# Reading mutations in a minibinder against NADPH-dependent FMN reductase

Target, NADPH-dependent FMN reductase: MKKFLPILFIMPFLIGIANAQTTIKQSMERSDKISKILVVYYSHTGNTREIAKQIQAAVGGDIFAIEPLKPYPSEYRKTTEQAKKEITAGFKPEIKSGVANIKDYDTVFIGSPCWWSTIAPPVATFLSKHDLSGQTIIPFMTHGGSGLGHSVSDITKLAPKATIKTGRAFYGSSAPSAKEDVEEWLKDMAK

Starting minibinder: MENLTPEERKEKERDEPILDIDIKVLFEYDRLVKEGKPSKKIRKAYEEALKILAKALGGKVVDM

Computed backbone of the complex, before any changes:
């Protein structure tokens, strides 16, 4: 009568090794998967651009500046008056270019100055011209005291098939000093 | 900045909310921002003043 006991003890050990190898391979494949990040912004005088650069420095990824074909006035009152007219009318000014490969990104930060409690019109143009279905949008605003206003709801209307995060507002006047606040926000969001 | 009579002030305030912020803080902070890095205490005081002002204006503000 032949003894099969050694073969029976080896078989559970070989199955355990194969399962461990499969688990390690799956973990390595997940750790090799890099989230692609794009930072998109419109900035009139640089406040929003400064926050966008601080975000990119903290998370990496690509950056894109939205540029209206026709620049806004430099004078505060003229900018405020034109912003009121355009936002009230739902006007979407033409922009110089877009992001042809936007679907390559998993996460898109969308930055705007807060104008009349919402996003600036060039950002609305950008969102209306890009299919962000299935992607994550993280709003960021620079503001003069209004916070986010209704910017997040307006972004949601323009990108209804994206996942829209809460976002964060930063005082535009404090943008040069915002690095630690940006880093704290991004760390809190990653938890 | 215009000097308004009491009657002129009442007429303007009919259509505008009353402000209870310290205007000296706004001017001091604007100077410090133009000159560089304001202290954290001054920055926070200015930000609180901006919040009160924007609320009083009903969000009729623009970040440049």
């Amino acid at each position: 009568m032949k003894k099969f006991l050694p073969i029976l003890f080896i078989m559970p050990f070989l199955i355990g090794i194969a399962n461990a190898q499969t688990t390690i391979k799956q973990s390595m494949e997940r750790s090799d998967k890099i989230s692609k990040i794009l930072v998109v912004y419109y900035s009139h005088t640089g406040n929003t651009r400064e926050i966008a650069k601080q975000i990119q420095a903290a998370v990496g990824g690509d950056i894109f500046a939205i540029e209206p074909l026709k620049p806004y006035p430099s004078e505060y009152r003229k900018t405020t008056e034109q912003a009121k007219k355009e936002i009230t009318a739902g006007f979407k000014p033409e922009i110089k270019s877009g992001v042809a490969n936007i679907k390559d990104y998993d996460t898109v930060f969308i930055g705007s100055p807060c104008w009349w409690s919402t996003i600036a019109p060039p950002v609305a143009t950008f969102l209306s011209k890009h299919d962000l279905s299935g992607q994550t949008i993280i709003p960021f605003m620079t503001h003069g005291g209004s916070g986010l206003g209704h910017s997040v709801s307006d972004i949601t209307k323009l990108a209804p098939k994206a996942t829209i995060k809460t976002g964060r507002a930063f005082y535009g006047s404090s943008a040069p000093s915002a690095k630690e606040d940006v880093e704290e926000w991004l760390k809190d969001m990653a938890k | 900045m215009e000097n308004l009579t009491p009657e002129e002030r009442k007429e303007k305030e009919r259509d505008e909310p009353i402000l209870d912020i310290d205007i000296k803080v706004l001017f001091e902070y604007d100077r410090l921002v133009k000159e560089g890095k304001p202290s954290k205490k001054i920055r926070k005081a200015y930000e609180e003043a901006l919040k009160i002002l924007a609320k009083a204006l009903g969000g009729k503000v623009v970040d440049m």

All structures here were generated by a model, and all binding effects were predicted from them rather than measured.

## 1. Y46W, E47R, G59D

The Y46W/E47R/G59D variant was predicted to bind the target worse than the starting design. These mutations enlarged an aromatic and reversed a charge on the binder's second helix, and put an acid in place of a loop glycine. Neither design had a reliable pose, so contacts could not explain the loss. The start remained the parent.

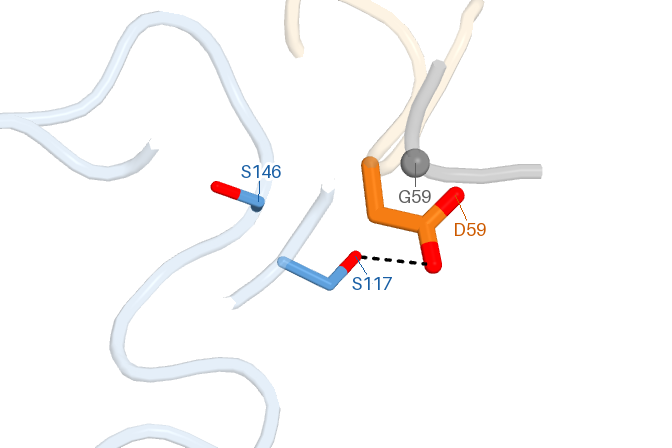
G59D near target S117 and S146, with the old side chain gray, the new one orange and target residues blue. Each close-up shows one of several predicted models, with close polar atoms joined by dashes; the text follows the consensus of the predictions, so the two can differ.

## 2. L26K, K51H, V62I

Together, L26K, K51H and V62I helped predicted binding, and the variant became the parent. A credible pose now emerged. The binder's loop residue I62 lay against target Y76, T80 and W115, hydrogen-bonding to Y76 through its backbone. On the second helix, H51 hydrogen-bonded to the target's G145 backbone and rested on S146, while K26 on the first helix only grazed target Y76, G144 and Y171. The larger isoleucine plausibly suited its aromatic neighbours, but no single mutation could be credited.

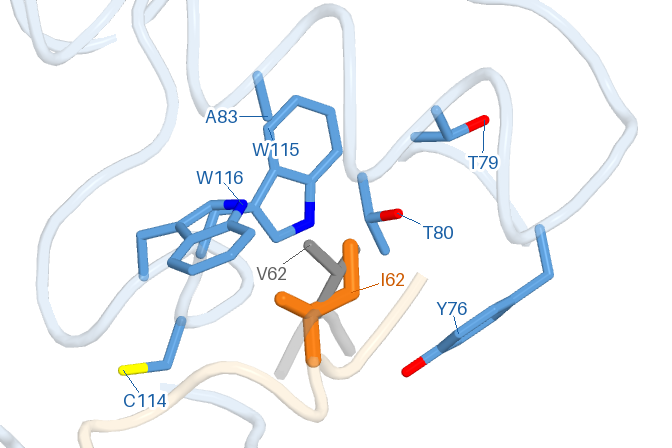
V62I among target Y76, T80, W115 and neighbouring residues.

## 3. I23P, Y29N

I23P with Y29N was expected to weaken binding greatly. On the parent's first helix, I23 had brushed target R77 and Y29 had leaned on target Y171. The variant had no dependable pose. Proline may have distorted the helix, and asparagine offered no ring for packing.

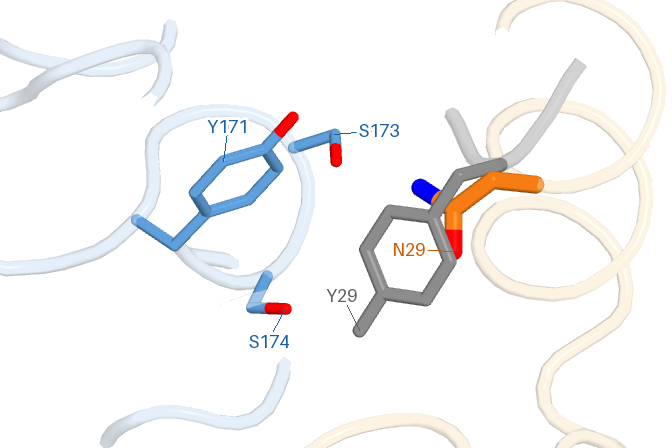
Y29N overlaid on the parent's pose, near target Y171, S173 and S174.

## 4. E47D

For E47D, predicted binding was sharply down. From the binder's second helix, E47 had packed against target Y171 and hydrogen-bonded to S174, but the variant could not be placed with confidence. Aspartate keeps the charge and is one methylene shorter, so reach probably mattered, perhaps along with glutamate's greater preference for helices.

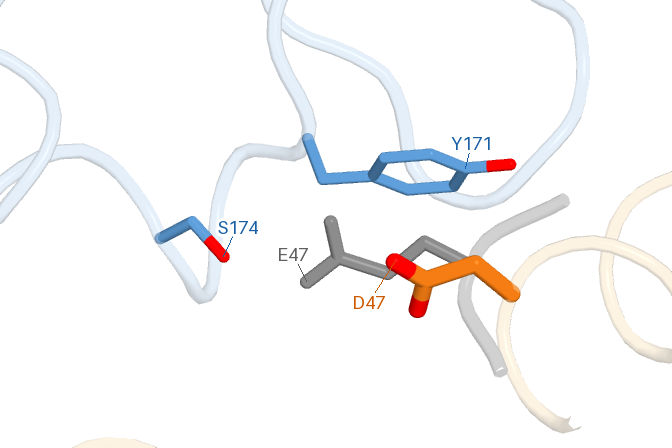
E47D beside target Y171 and S174.

## 5. K26V, Y29S, E47S

Introduced into the parent, K26V, Y29S and E47S produced a large predicted loss in binding. All three binder positions had touched target Y171, K26 only lightly, and all became shorter. The pose turned uncertain. Serine at 47 fitted the idea that this position needed reach, though the other mutations may have contributed.

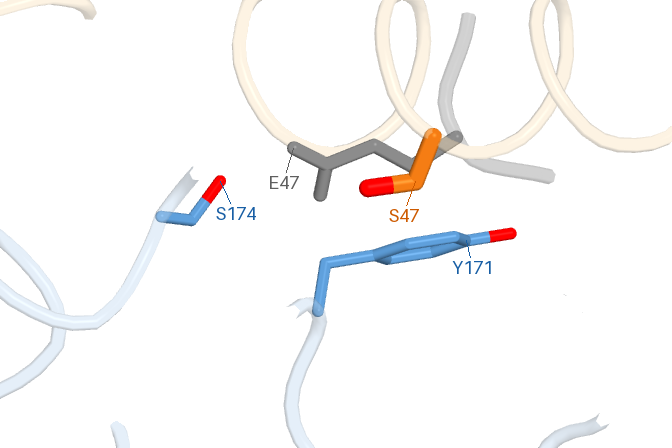
E47S beside target Y171 and S174.

## 6. K26L, D30S

Judged against the parent, the K26L/D30S variant's predicted hold on the target was looser. On the binder's first helix, D30 had hydrogen-bonded to target Y171 and S173, and no clear pose survived the mutations. A short, neutral serine might not sustain those bonds, but the return to leucine at 26 could also have mattered.

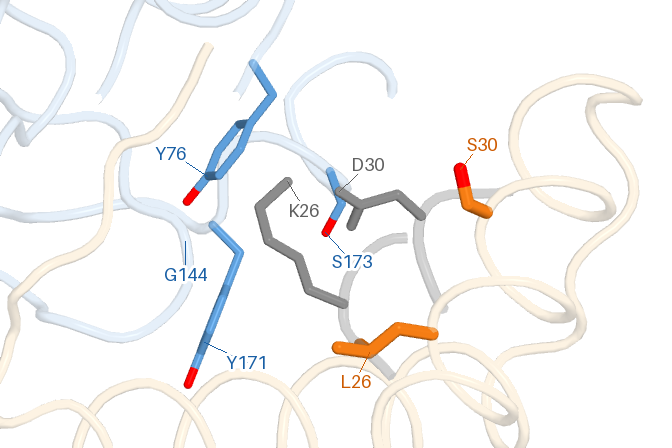
D30S and K26L near target Y76, G144, Y171 and S173.

## 7. I62Y

The I62Y variant was predicted to bind worse. The binder's I62 had nestled against target Y76, T80 and W115, whereas the tyrosine version found no reliable pose. A broad ring with a polar tip was probably a poor fit for a site that accommodated a compact aliphatic group.

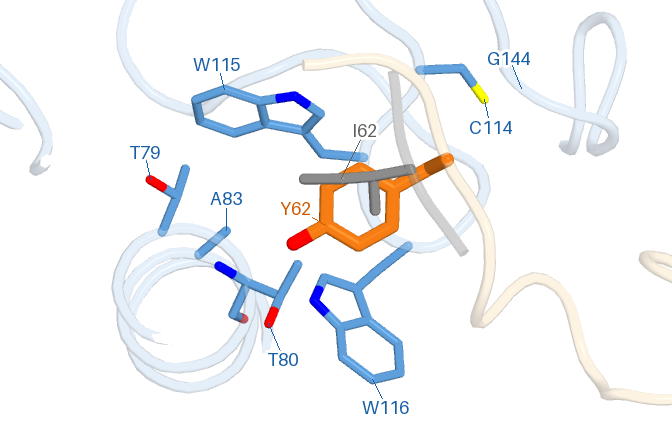
I62Y among target T80, W115, W116 and neighbouring residues.

## 8. Y29F

Next came Y29F, which hurt predicted binding. The binder's Y29 had packed on target Y171, and removing only its hydroxyl left the pose in doubt. This suggested that a ring alone was insufficient, although the parent's contacts did not reveal what the hydroxyl contributed.

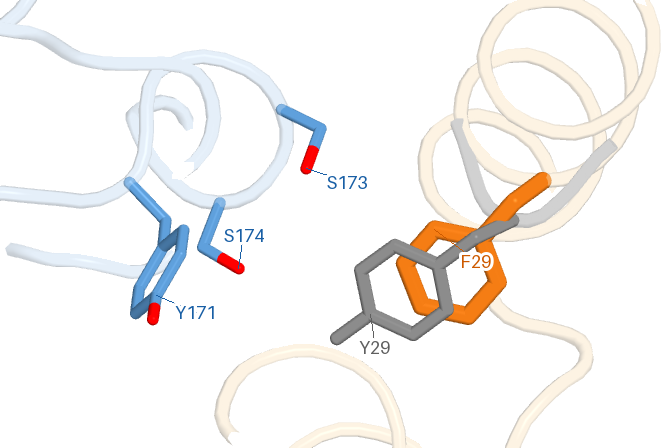
Y29F near target Y171, S173 and S174.

## 9. D63K

D63K was expected to weaken binding severely. In the binder's C-terminal loop, D63 had hydrogen-bonded to target N47 and T142, packed against P113, T142 and H143, and bonded through its backbone to W115. No convincing pose remained with lysine. A long, positive side chain probably could neither fit this snug polar site nor replace the carboxylate as a hydrogen-bond acceptor.

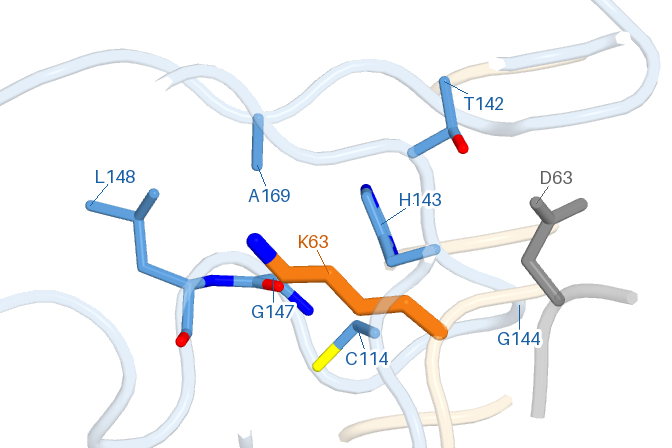
D63K overlaid on the parent's pose, near target C114, T142, H143 and G144.

## 10. E16L, E47L

With E16L and E47L, predicted binding was down. The binder's E16, on the first helix, had only skimmed target R77, while E47 had engaged Y171 and S174. The variant's placement was uncertain. Leucine might preserve some packing, but its side chain cannot hydrogen-bond to serine or attract arginine, and either deficit could have counted.

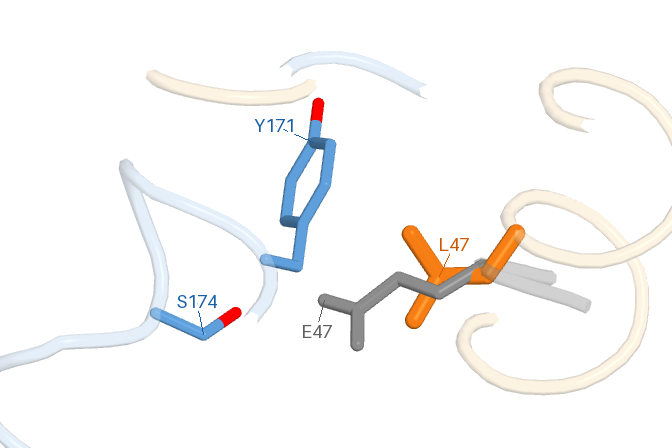
E47L beside target Y171 and S174.

## 11. D20Y, G59R, I62R

Added to the parent, D20Y, G59R and I62R produced a steep drop in predicted binding, with no trustworthy pose. D20Y removed the first helix's salt bridge to target R77. G59R added bulk where the binder's loop passed close to target W116, S117 and S146, and I62R put a charge into a largely hydrophobic contact. Any of these could have been responsible.

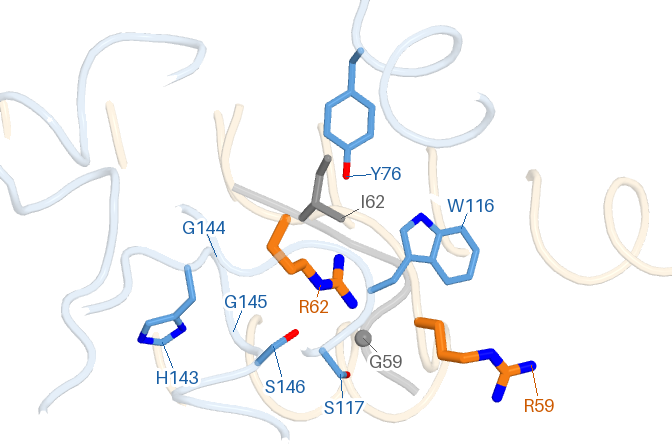
I62R and G59R near target Y76, W116, S117 and S146.

## 12. Y29R, A54M

Compared with the parent, the Y29R/A54M variant's modelled grip was far looser. The binder's Y29 had rested on target Y171, and A54, on the second helix, on target G145. The variant settled into no clear pose. Glycine lets a helix approach closely, so methionine may have been too large there, though losing the tyrosine was also a plausible cause.

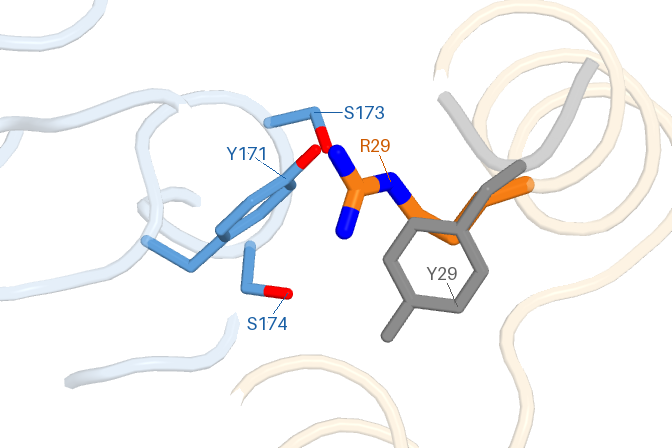
Y29R overlaid on the parent's pose, near target Y171, S173 and S174.

## 13. H51N

The H51N variant was predicted to bind about as well, and the parent was kept. The binder's N51 retained the hydrogen bond to the target's G145 backbone but gave up histidine's packing on S146. Both side chains can donate a hydrogen bond, which seemed to matter more than the ring.

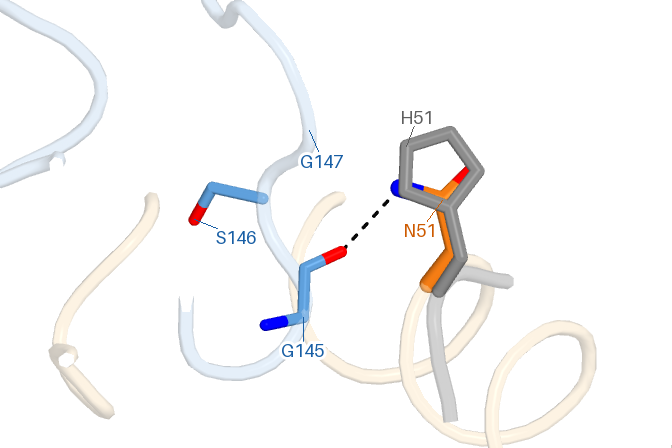
H51N beside target G145, S146 and G147.

## 14. K26L, A54V

The pairing of K26L and A54V hurt predicted binding and left the pose unresolved. Branched valine may have crowded target G145, where the binder's alanine had fitted, and it is also less suited to helices. However, K26L had appeared in an earlier losing variant, so lysine's light contacts may have mattered too.

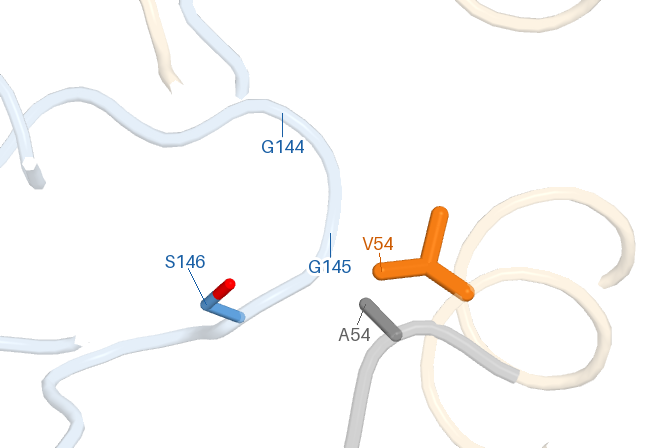
A54V beside target G144, G145 and S146.

## 15. K26I, I62D, M64Q

K26I, I62D and M64Q together were expected to weaken binding greatly. Besides removing the lysine, they made two hydrophobic residues of the binder's tail polar: I62, by target Y76 and W115, and M64, which had lain against target H44, T45, Y76 and T79. No credible pose resulted, perhaps because burying these polar groups was costly.

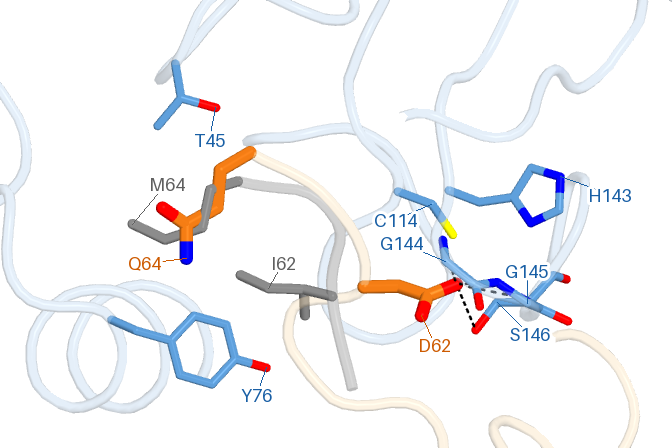
I62D and M64Q near target T45, Y76, C114 and H143.

## 16. N3E, E35N

For N3E with E35N, predicted binding was strongly up, and this variant became the parent. Neither binder position, in the N-terminal loop or the first helix, touched the target consistently before or after.

Contacts shifted elsewhere along the first helix. Binder I23, K26 and Y29 gained packing on target R77, G144 and S173, respectively. Binder F27 lost its packing on target Y76, while Y29's packing and D30's hydrogen bond to target Y171 both disappeared. The helix may have reseated, but the contacts did not explain so large a gain.

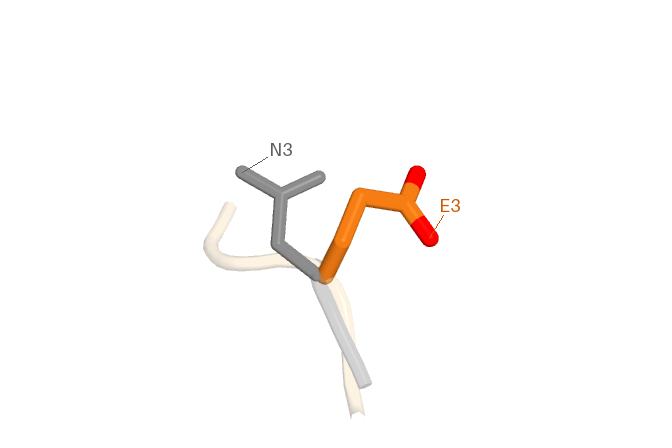
N3E, with the old binder overlaid on the new pose and no target residue near enough to draw.

## 17. K26R, H51V, M64F

Introduced into the new parent, K26R, H51V and M64F produced a predicted loss in binding. The binder's K26 had by now been hydrogen-bonding to target Y76, which R26 merely grazed. V51 traded the bond to the target's G145 backbone for packing on Y171. F64 kept methionine's contacts and added target S74 and E75.

Elsewhere, binder Y29 lost a hydrogen bond to target S174, and E47's backbone bond and L50's packing to target Y171 went too. The lost interactions may have outweighed the wider packing, though phenylalanine's own effect was unknown.

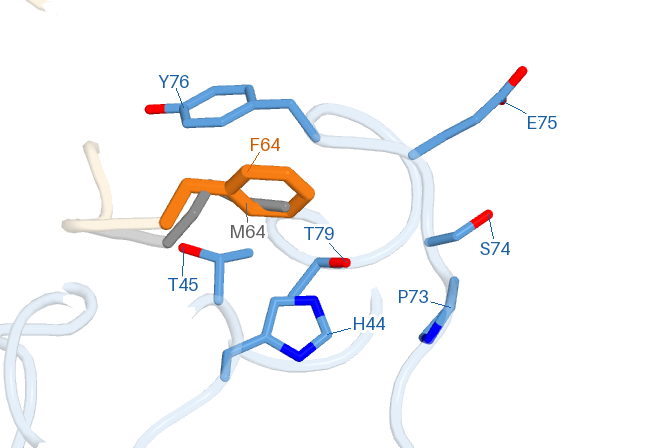
M64F among target H44, T45, S74, E75, Y76 and T79.

## 18. D22Y

Judged against the parent, the D22Y variant's predicted hold was firmer, and it was carried forward. On the binder's first helix, D22 had scarcely reached target Y76 and G144. Tyrosine packed against both and hydrogen-bonded to the G144 backbone, probably because it combines a long, flat surface with a polar tip. The gain came even though binder K26 lost packing on target G144, Y29 its bond to S174, and L50 its packing on Y171.

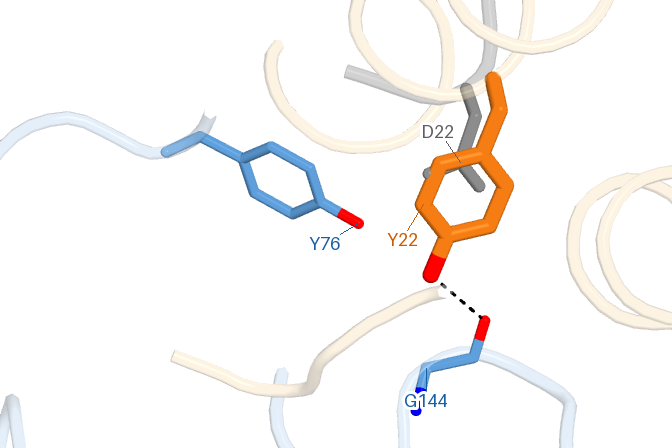
D22Y beside target Y76 and G144.

## What the target wants from a binder

The best design overall carried N3E, D22Y, L26K, E35N, K51H and V62I. It had a confidently modelled interface and was predicted to bind far better than the start.

Final minibinder: MEELTPEERKEKERDEPILDIYIKVKFEYDRLVKNGKPSKKIRKAYEEALHILAKALGGKVIDM

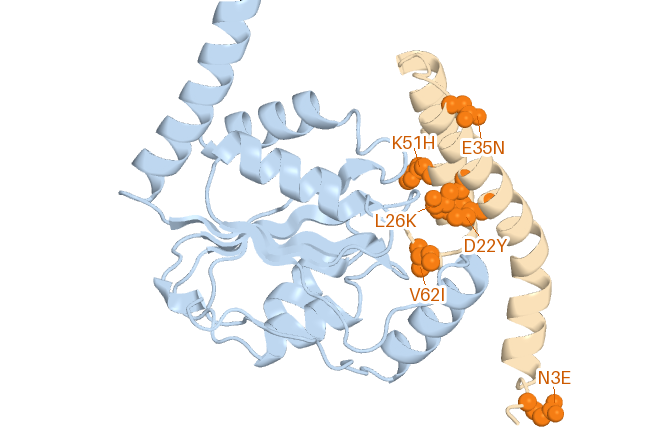
The final complex, with the target pale blue, the binder pale orange and side chains that differ from the start as orange spheres.

The predictions favored a binder tail whose backbone, at G59, V61, D63 and M64, paired with target S117, W116, C114 and T45, respectively. Its side chains were isoleucine at 62 against target Y76 and W115, aspartate at 63 for target N47 and T142, and hydrophobic methionine at 64.

On the binder's first helix, they favored tyrosine at 22 for target Y76 and G144, and tyrosine over phenylalanine at 29. Acids at 16 and 20 paired with target R77, I23 and K26 packed on target Y76, and D30 bonded to target S173, although these were never tested alone. On the second helix, they favored glutamate at 47 for target Y171 and S174, a hydrogen-bond donor at 51 for target G145 and, less certainly, a small residue at 54. N3E and E35N were worth keeping as a pair, for reasons the contacts left open.

The predictions argued most clearly against shortening binder E47, removing Y29's hydroxyl, putting tyrosine at 62 or placing lysine at 63. Combined mutations also cautioned against proline in the first helix, charge at 62 and extra bulk at 54 or 59.